# Fitting a nanobody to an AlpA family phage regulatory protein

This site on an AlpA family phage regulatory protein from Eubacteriales sets nonpolar side chains beside charged ones, across strands, loops and helices. A binder must cover the oily surface without leaving buried polar groups short of partners.

Target sequence: MEYPKKVMNKKELLDMGFTRSYLDRAISVPGQTFAWRMNPANKSSPVMFDTQKFDQWRLREIAVAERARNQRQVVM

Starting nanobody: EVQLVESGGGLVQAGGSLRLSCAASGSFSDYIAMGWYRQAPGKQRVVVASITSTDVTLYSNSVKGRFTISRDNAKNTVYLQMNSLKPEDTAVYYCWLVLTISLTYWGQGTQVTVSS

A model of the two together, with the target as the first chain:
Amino acid sequence: MEYPKKVMNKKELLDMGFTRSYLDRAISVPGQTFAWRMNPANKSSPVMFDTQKFDQWRLREIAVAERARNQRQVVM
Amino acid sequence: EVQLVESGGGLVQAGGSLRLSCAASGSFSDYIAMGWYRQAPGKQRVVVASITSTDVTLYSNSVKGRFTISRDNAKNTVYLQMNSLKPEDTAVYYCWLVLTISLTYWGQGTQVTVSS
Repeated sequence: MEYPKKVMNKKELLDMGFTRSYLDRAISVPGQTFAWRMNPANKSSPVMFDTQKFDQWRLREIAVAERARNQRQVVM
Repeated sequence: EVQLVESGGGLVQAGGSLRLSCAASGSFSDYIAMGWYRQAPGKQRVVVASITSTDVTLYSNSVKGRFTISRDNAKNTVYLQMNSLKPEDTAVYYCWLVLTISLTYWGQGTQVTVSS
């Protein structure tokens, strides 16, 4: 997936068609290495995304979800 | 644990230049971003510049075109080249390293004083 900028804030990613719930979940993943506060001393500052790292993480999440669906034991 | 050590601060005349350095050491395999903030007496901390571990840079509007942040690829060291300094740039400059969105390490600060 191509991104217009190498670093984007949440608003810019929403404009690309990502949902707020998806981005908020991504930010909250323990150990994620792609999102940080623009001002680390201010929890109200915008969250910034390294789009290269974010897309690599997103593609891994898709692959994990595909494996889980293929091994689905949801009714068991 | 991460330690940050800043250097390069000092007294300089308006229009002059300084180069700040920040070396990160300790036990970590990756980080999200490093950067600088500054704080003048009685003022809020303001982010000046940041650089990601993939070398993407961000600048505050007040320093764009005058300051350049860079990173040594072989080291966890960042530099802030400050050109065309103004008295308004007078502050303590702190290095920071974001390991996770909720875990940031801070340096001790280095004083930059710009005289008119």

Residues are numbered sequentially along each chain, rather than by an antibody convention. All structures and binding outcomes here were predicted by computation, not measured. Each mutant was made from and compared with the current lead, initially the starting nanobody.

## The surface around target W36 and P40

Our model suggested that I32S+T52F greatly hindered recognition of the target. In CDR1, I32 had rested against target T33, A35 and W36, while T52 in CDR2 met the same tryptophan. The mutant could not be placed reliably. Lost nonpolar contact or crowding by phenylalanine might have been responsible, and the pair was discarded.

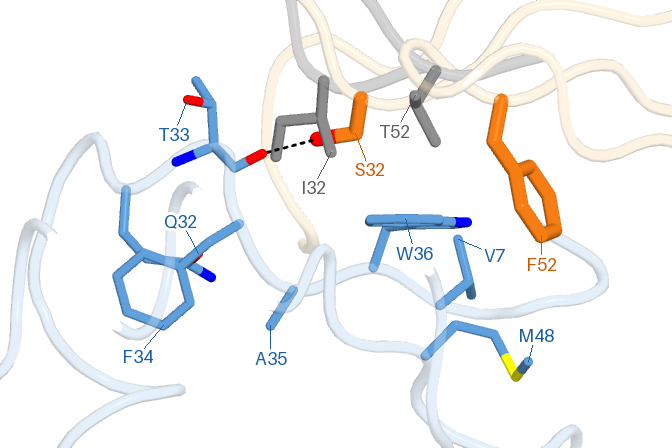
I32S+T52F near target V7, Q32, T33, F34, A35, W36 and M48, with old side chains gray, new ones orange and target residues blue. Throughout, dashed lines are the polar contacts of just the one model drawn; the description keeps to bonds found in a majority of the models.

Upon I101M, the complex was predicted to form about as readily. This CDR3 isoleucine had touched target W36 and V47; the longer, flexible methionine also reached target I27 and R37. The wider reach brought no clear advantage, so the current lead stood.

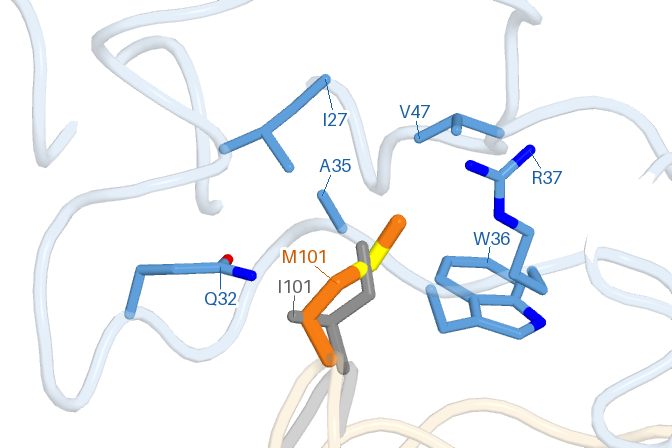
I101M with target I27, Q32, A35, W36, R37 and V47.

In the W96I mutant, the modelled interaction was weakened. The CDR3 tryptophan had lain against target P40, which isoleucine only grazed. Binder Y37 gained contacts along that target loop, including a hydrogen bond to the M38 backbone, but binder A33, V47 and V98 lost contacts. A broad aromatic face probably suited the proline ring better, and W96 stayed.

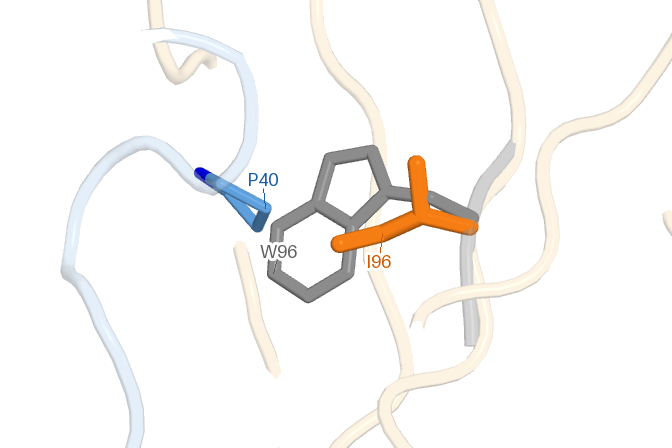
W96I with target P40.

## The contacts of CDR2 and its neighboring loops

Applied to this binder, V56D was predicted to be detrimental to binding. Valine in CDR2 had leaned on target K6 and V7, and aspartate gave no dependable pose. Despite the nearby lysine, stripping water from a carboxylate at this nonpolar contact was probably costly. Valine was kept.

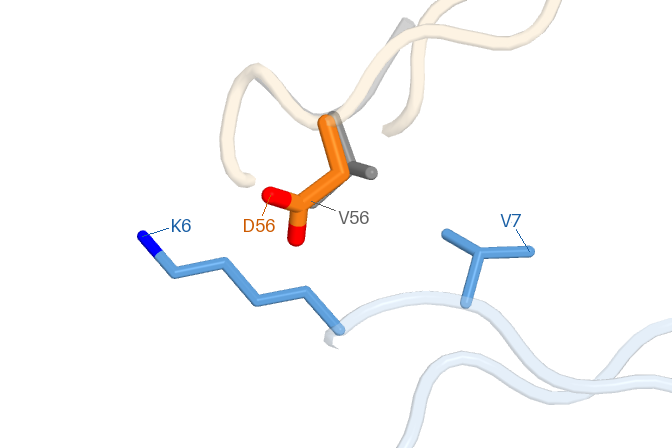
V56D with target K6 and V7.

For L58T+I101G, computed binding was lower. Threonine in CDR2 scarcely reached target V7, the leucine's former partner. Glycine exchanged contacts with target W36 and V47 for a backbone hydrogen bond to target Q32. Other contacts appeared, but the salt bridge from binder D30 to target K53 broke. Either loss of nonpolar bulk could have mattered, and neither mutation was kept.

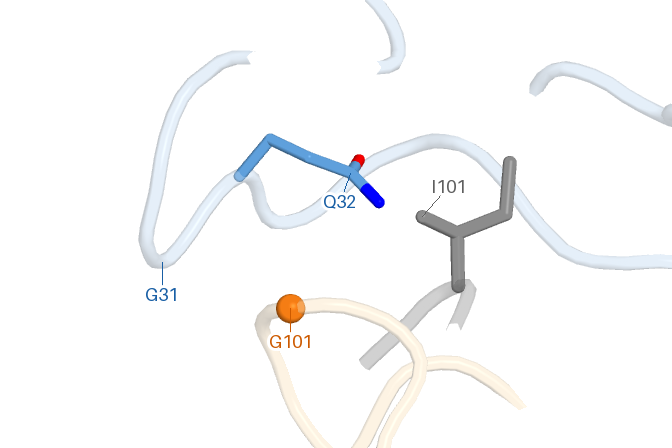
I101G with target G31 and Q32, the old binder overlaid on the new pose.

Our model suggested that Y31K hindered recognition of the target. The CDR1 tyrosine had only brushed target K53, and lysine found no lasting partner. Binder I101 reached target I27, but binder D30 again lost its salt bridge. The added positive charge may have disturbed that pairing, and the mutant was set aside.

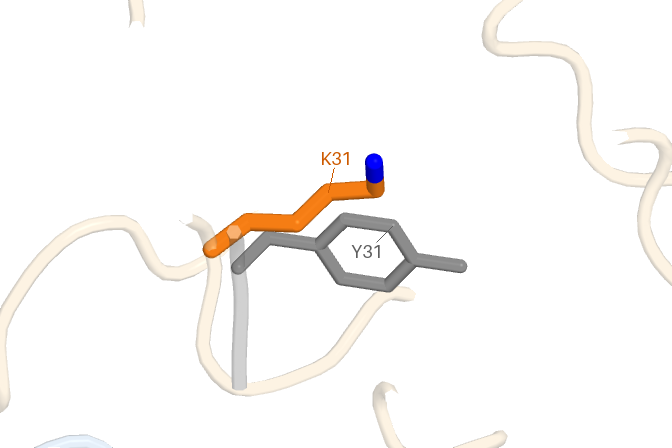
Y31K, with no target residue close enough to be drawn.

Upon T52V+T54R, the complex was expected to form less readily. Binder T52 had touched target W36, while T54 had hydrogen bonded to target D50 and rested against target K53. No convincing arrangement emerged, and both threonines stayed. Arginine may have been repelled by the lysine, although its effect was not isolated.

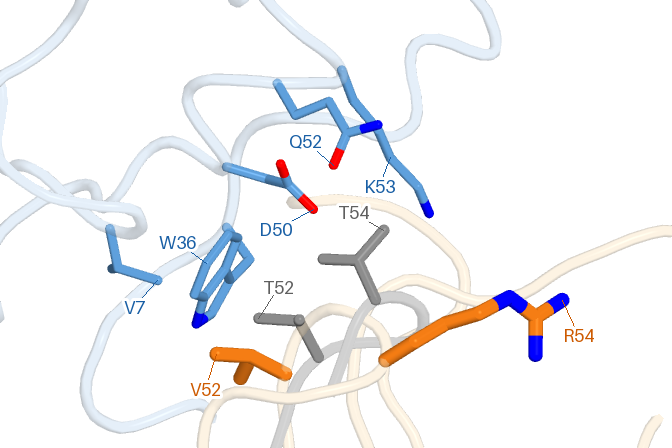
T52V+T54R with target V7, W36, D50, Q52 and K53.

## CDR1 and the surface from target T33 to K53

In the I32V+I101M mutant, the predicted interaction was strengthened, and it became the current lead. Valine kept target T33 and W36 but released A35, while methionine again added target I27 and R37. Binder D30 gained a hydrogen bond to target T33, and binder T104 left target P40. Because I101M alone had been neutral, the gain probably required the smaller residue at 32, perhaps in concert with methionine.

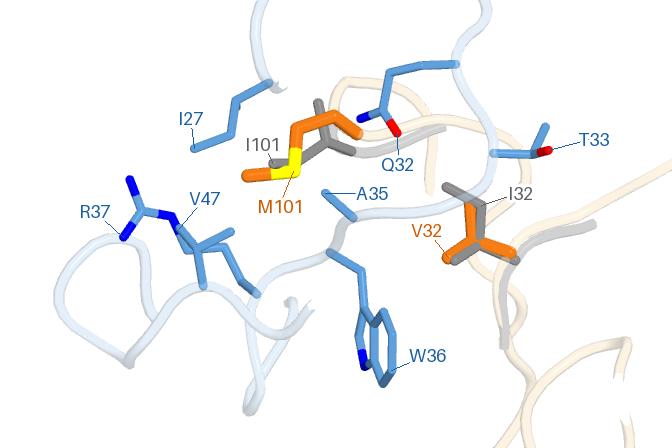
I32V+I101M with target I27, Q32, T33, A35, W36, R37 and V47.

Applied to the current lead, A33M+L58I was predicted to be highly detrimental to binding. Binder positions 33 and 58 still met target W36 and V7, respectively, and M101 gained target A35. However, framework W106 lost target P40 and A41. The altered shapes may have tilted the nanobody away from that loop, and both mutations were dropped.

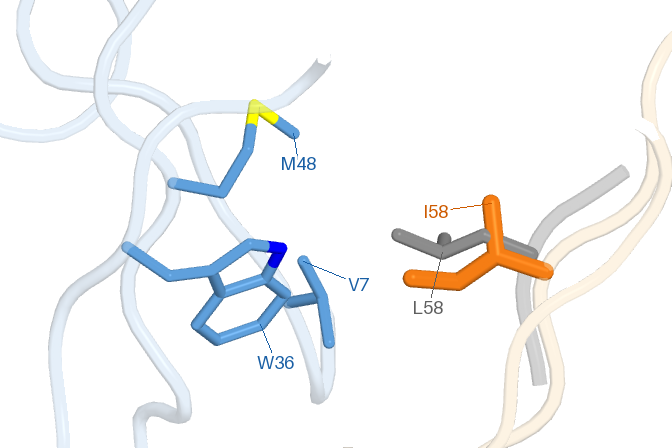
L58I with target V7, W36 and M48.

For D30E+S53R, computed binding was much lower. Binder D30 and S53 had both engaged target K53, through a salt bridge and a hydrogen bond, respectively. Glutamate preserved the charge but lengthened its reach, while arginine brought positive charge near the lysine. With no trustworthy pose, either explanation remained conjecture, and the pair was rejected.

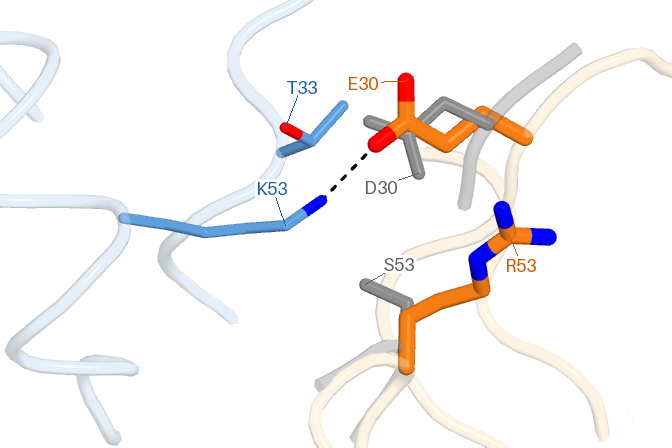
D30E+S53R with target T33 and K53.

Our model suggested that V32Y severely hindered recognition of the target. Valine had fitted against target T33 and W36, whereas the tyrosine mutant had no well-defined placement and was abandoned. The ring was probably too large for that space.

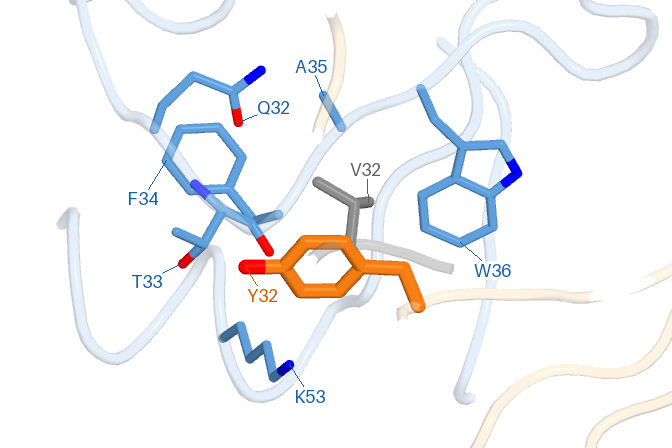
V32Y with target Q32, T33, F34, A35, W36 and K53.

Upon V32A, the complex was predicted to form more readily, making this mutant the current lead. Alanine retained the contacts with target T33 and W36, although binder M101 released target R37. No new contact explained the gain, but the trend from isoleucine through valine to alanine suggested that less bulk let CDR1 settle more comfortably.

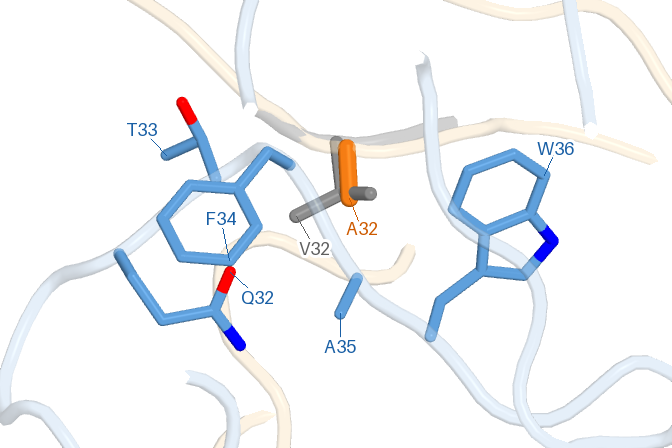
V32A with target Q32, T33, F34, A35 and W36.

## CDR3 and the polar edge of CDR1

In the D30V+V98Y mutant, the modelled interaction was greatly weakened. Binder D30 had bonded to target T33 and K53, while V98 in CDR3 had touched target W36 and P40. Valine could not supply those polar bonds, and tyrosine may have been too bulky. No reliable structure distinguished these possibilities, and the current lead stood.

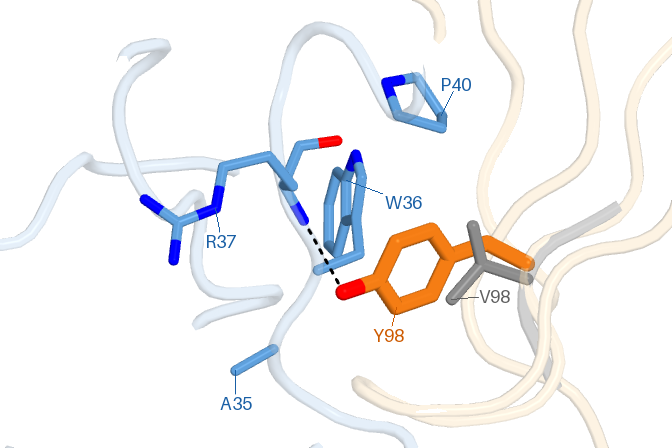
V98Y with target A35, W36, R37 and P40.

Applied to this binder, W96F+V98W was predicted to be strongly detrimental to binding. Phenylalanine still met target P40, and W98 kept the valine's partners while adding a hydrogen bond to the target R37 backbone. Binder Y37 gained target P40, whereas W106 lost target A41. These contacts did not readily explain so large a decline, and neither mutation was retained.

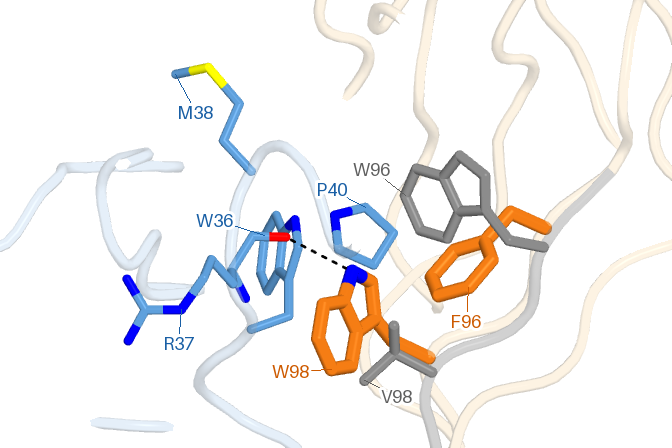
W96F+V98W with target W36, R37, M38 and P40.

For D30R+Y31E, expected binding was far lower. Target K53 had been held by both the D30 carboxylate and the Y31 backbone of the binder. The mutant yielded no credible pose and was dropped. Charge reversal at 30 was a plausible cause, which the neighboring glutamate may have failed to offset.

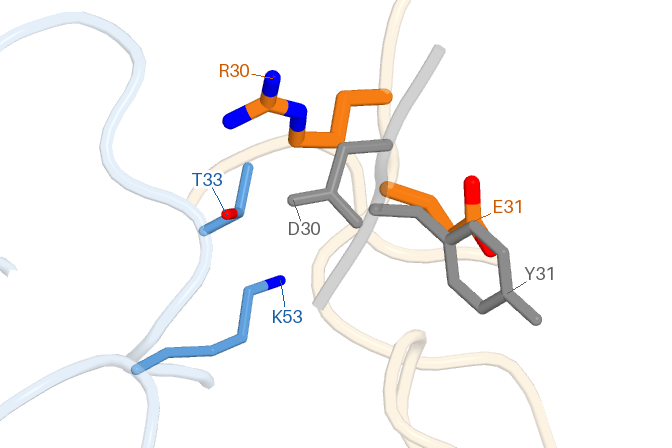
D30R+Y31E with target T33 and K53.

Our model suggested that Y31F+L99V enhanced recognition of the target, and both mutations were kept. Phenylalanine lacked the tyrosine hydroxyl but preserved the backbone hydrogen bond to target K53. In CDR3, valine only skimmed target Q32 and T33, as leucine had. The unchanged contacts left the gain unexplained, and neither mutation could be credited alone.

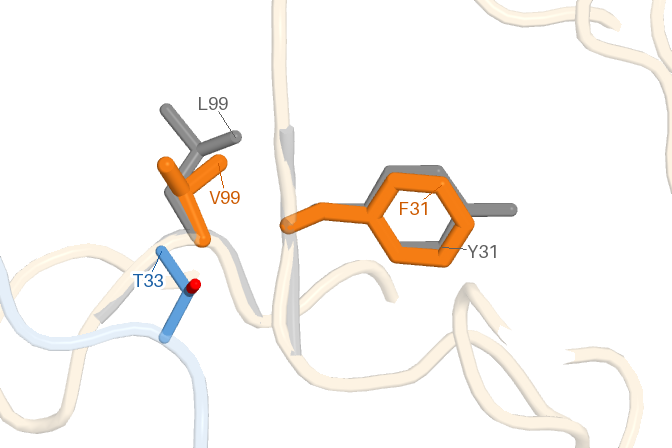
Y31F+L99V with target T33.

## The whole interface

The best design carried Y31F+I32A+L99V+I101M. It was predicted to bind far better than the starting nanobody, through a confidently modelled interface.

Final sequence: EVQLVESGGGLVQAGGSLRLSCAASGSFSDFAAMGWYRQAPGKQRVVVASITSTDVTLYSNSVKGRFTISRDNAKNTVYLQMNSLKPEDTAVYYCWLVVTMSLTYWGQGTQVTVSS

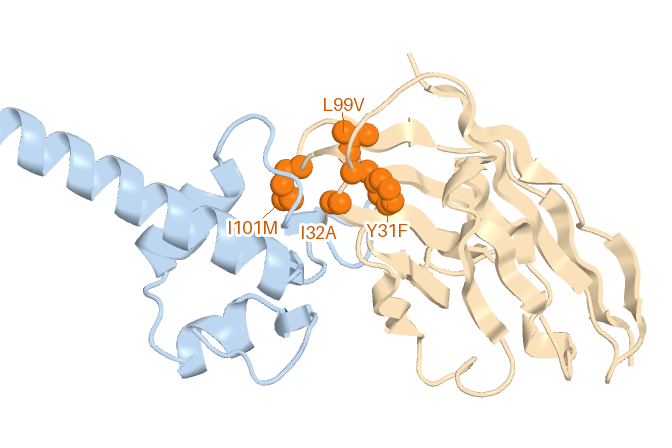
The final complex, with the target pale blue, the binder pale orange and side chains differing from the start as orange spheres.

The predictions favor compact binder side chains around target W36, namely A32, A33, T52 and V98, together with a longer nonpolar one at 101. They also favor binder W96 and W106 against target P40, and nonpolar V56 and L58 against target V7. At the polar edge, the preferred binder offers acidic D30 to target T33 and K53, small hydroxyl-bearing S53 and T54 to target K53 and D50, and an uncharged aromatic residue at 31.

Single mutations argue against bulk at binder position 32, positive charge at 31, negative charge at 56 and loss of the ring at 96. Paired mutations caution, less conclusively, against large residues at 33, 52 or 98 and against arginine near target K53.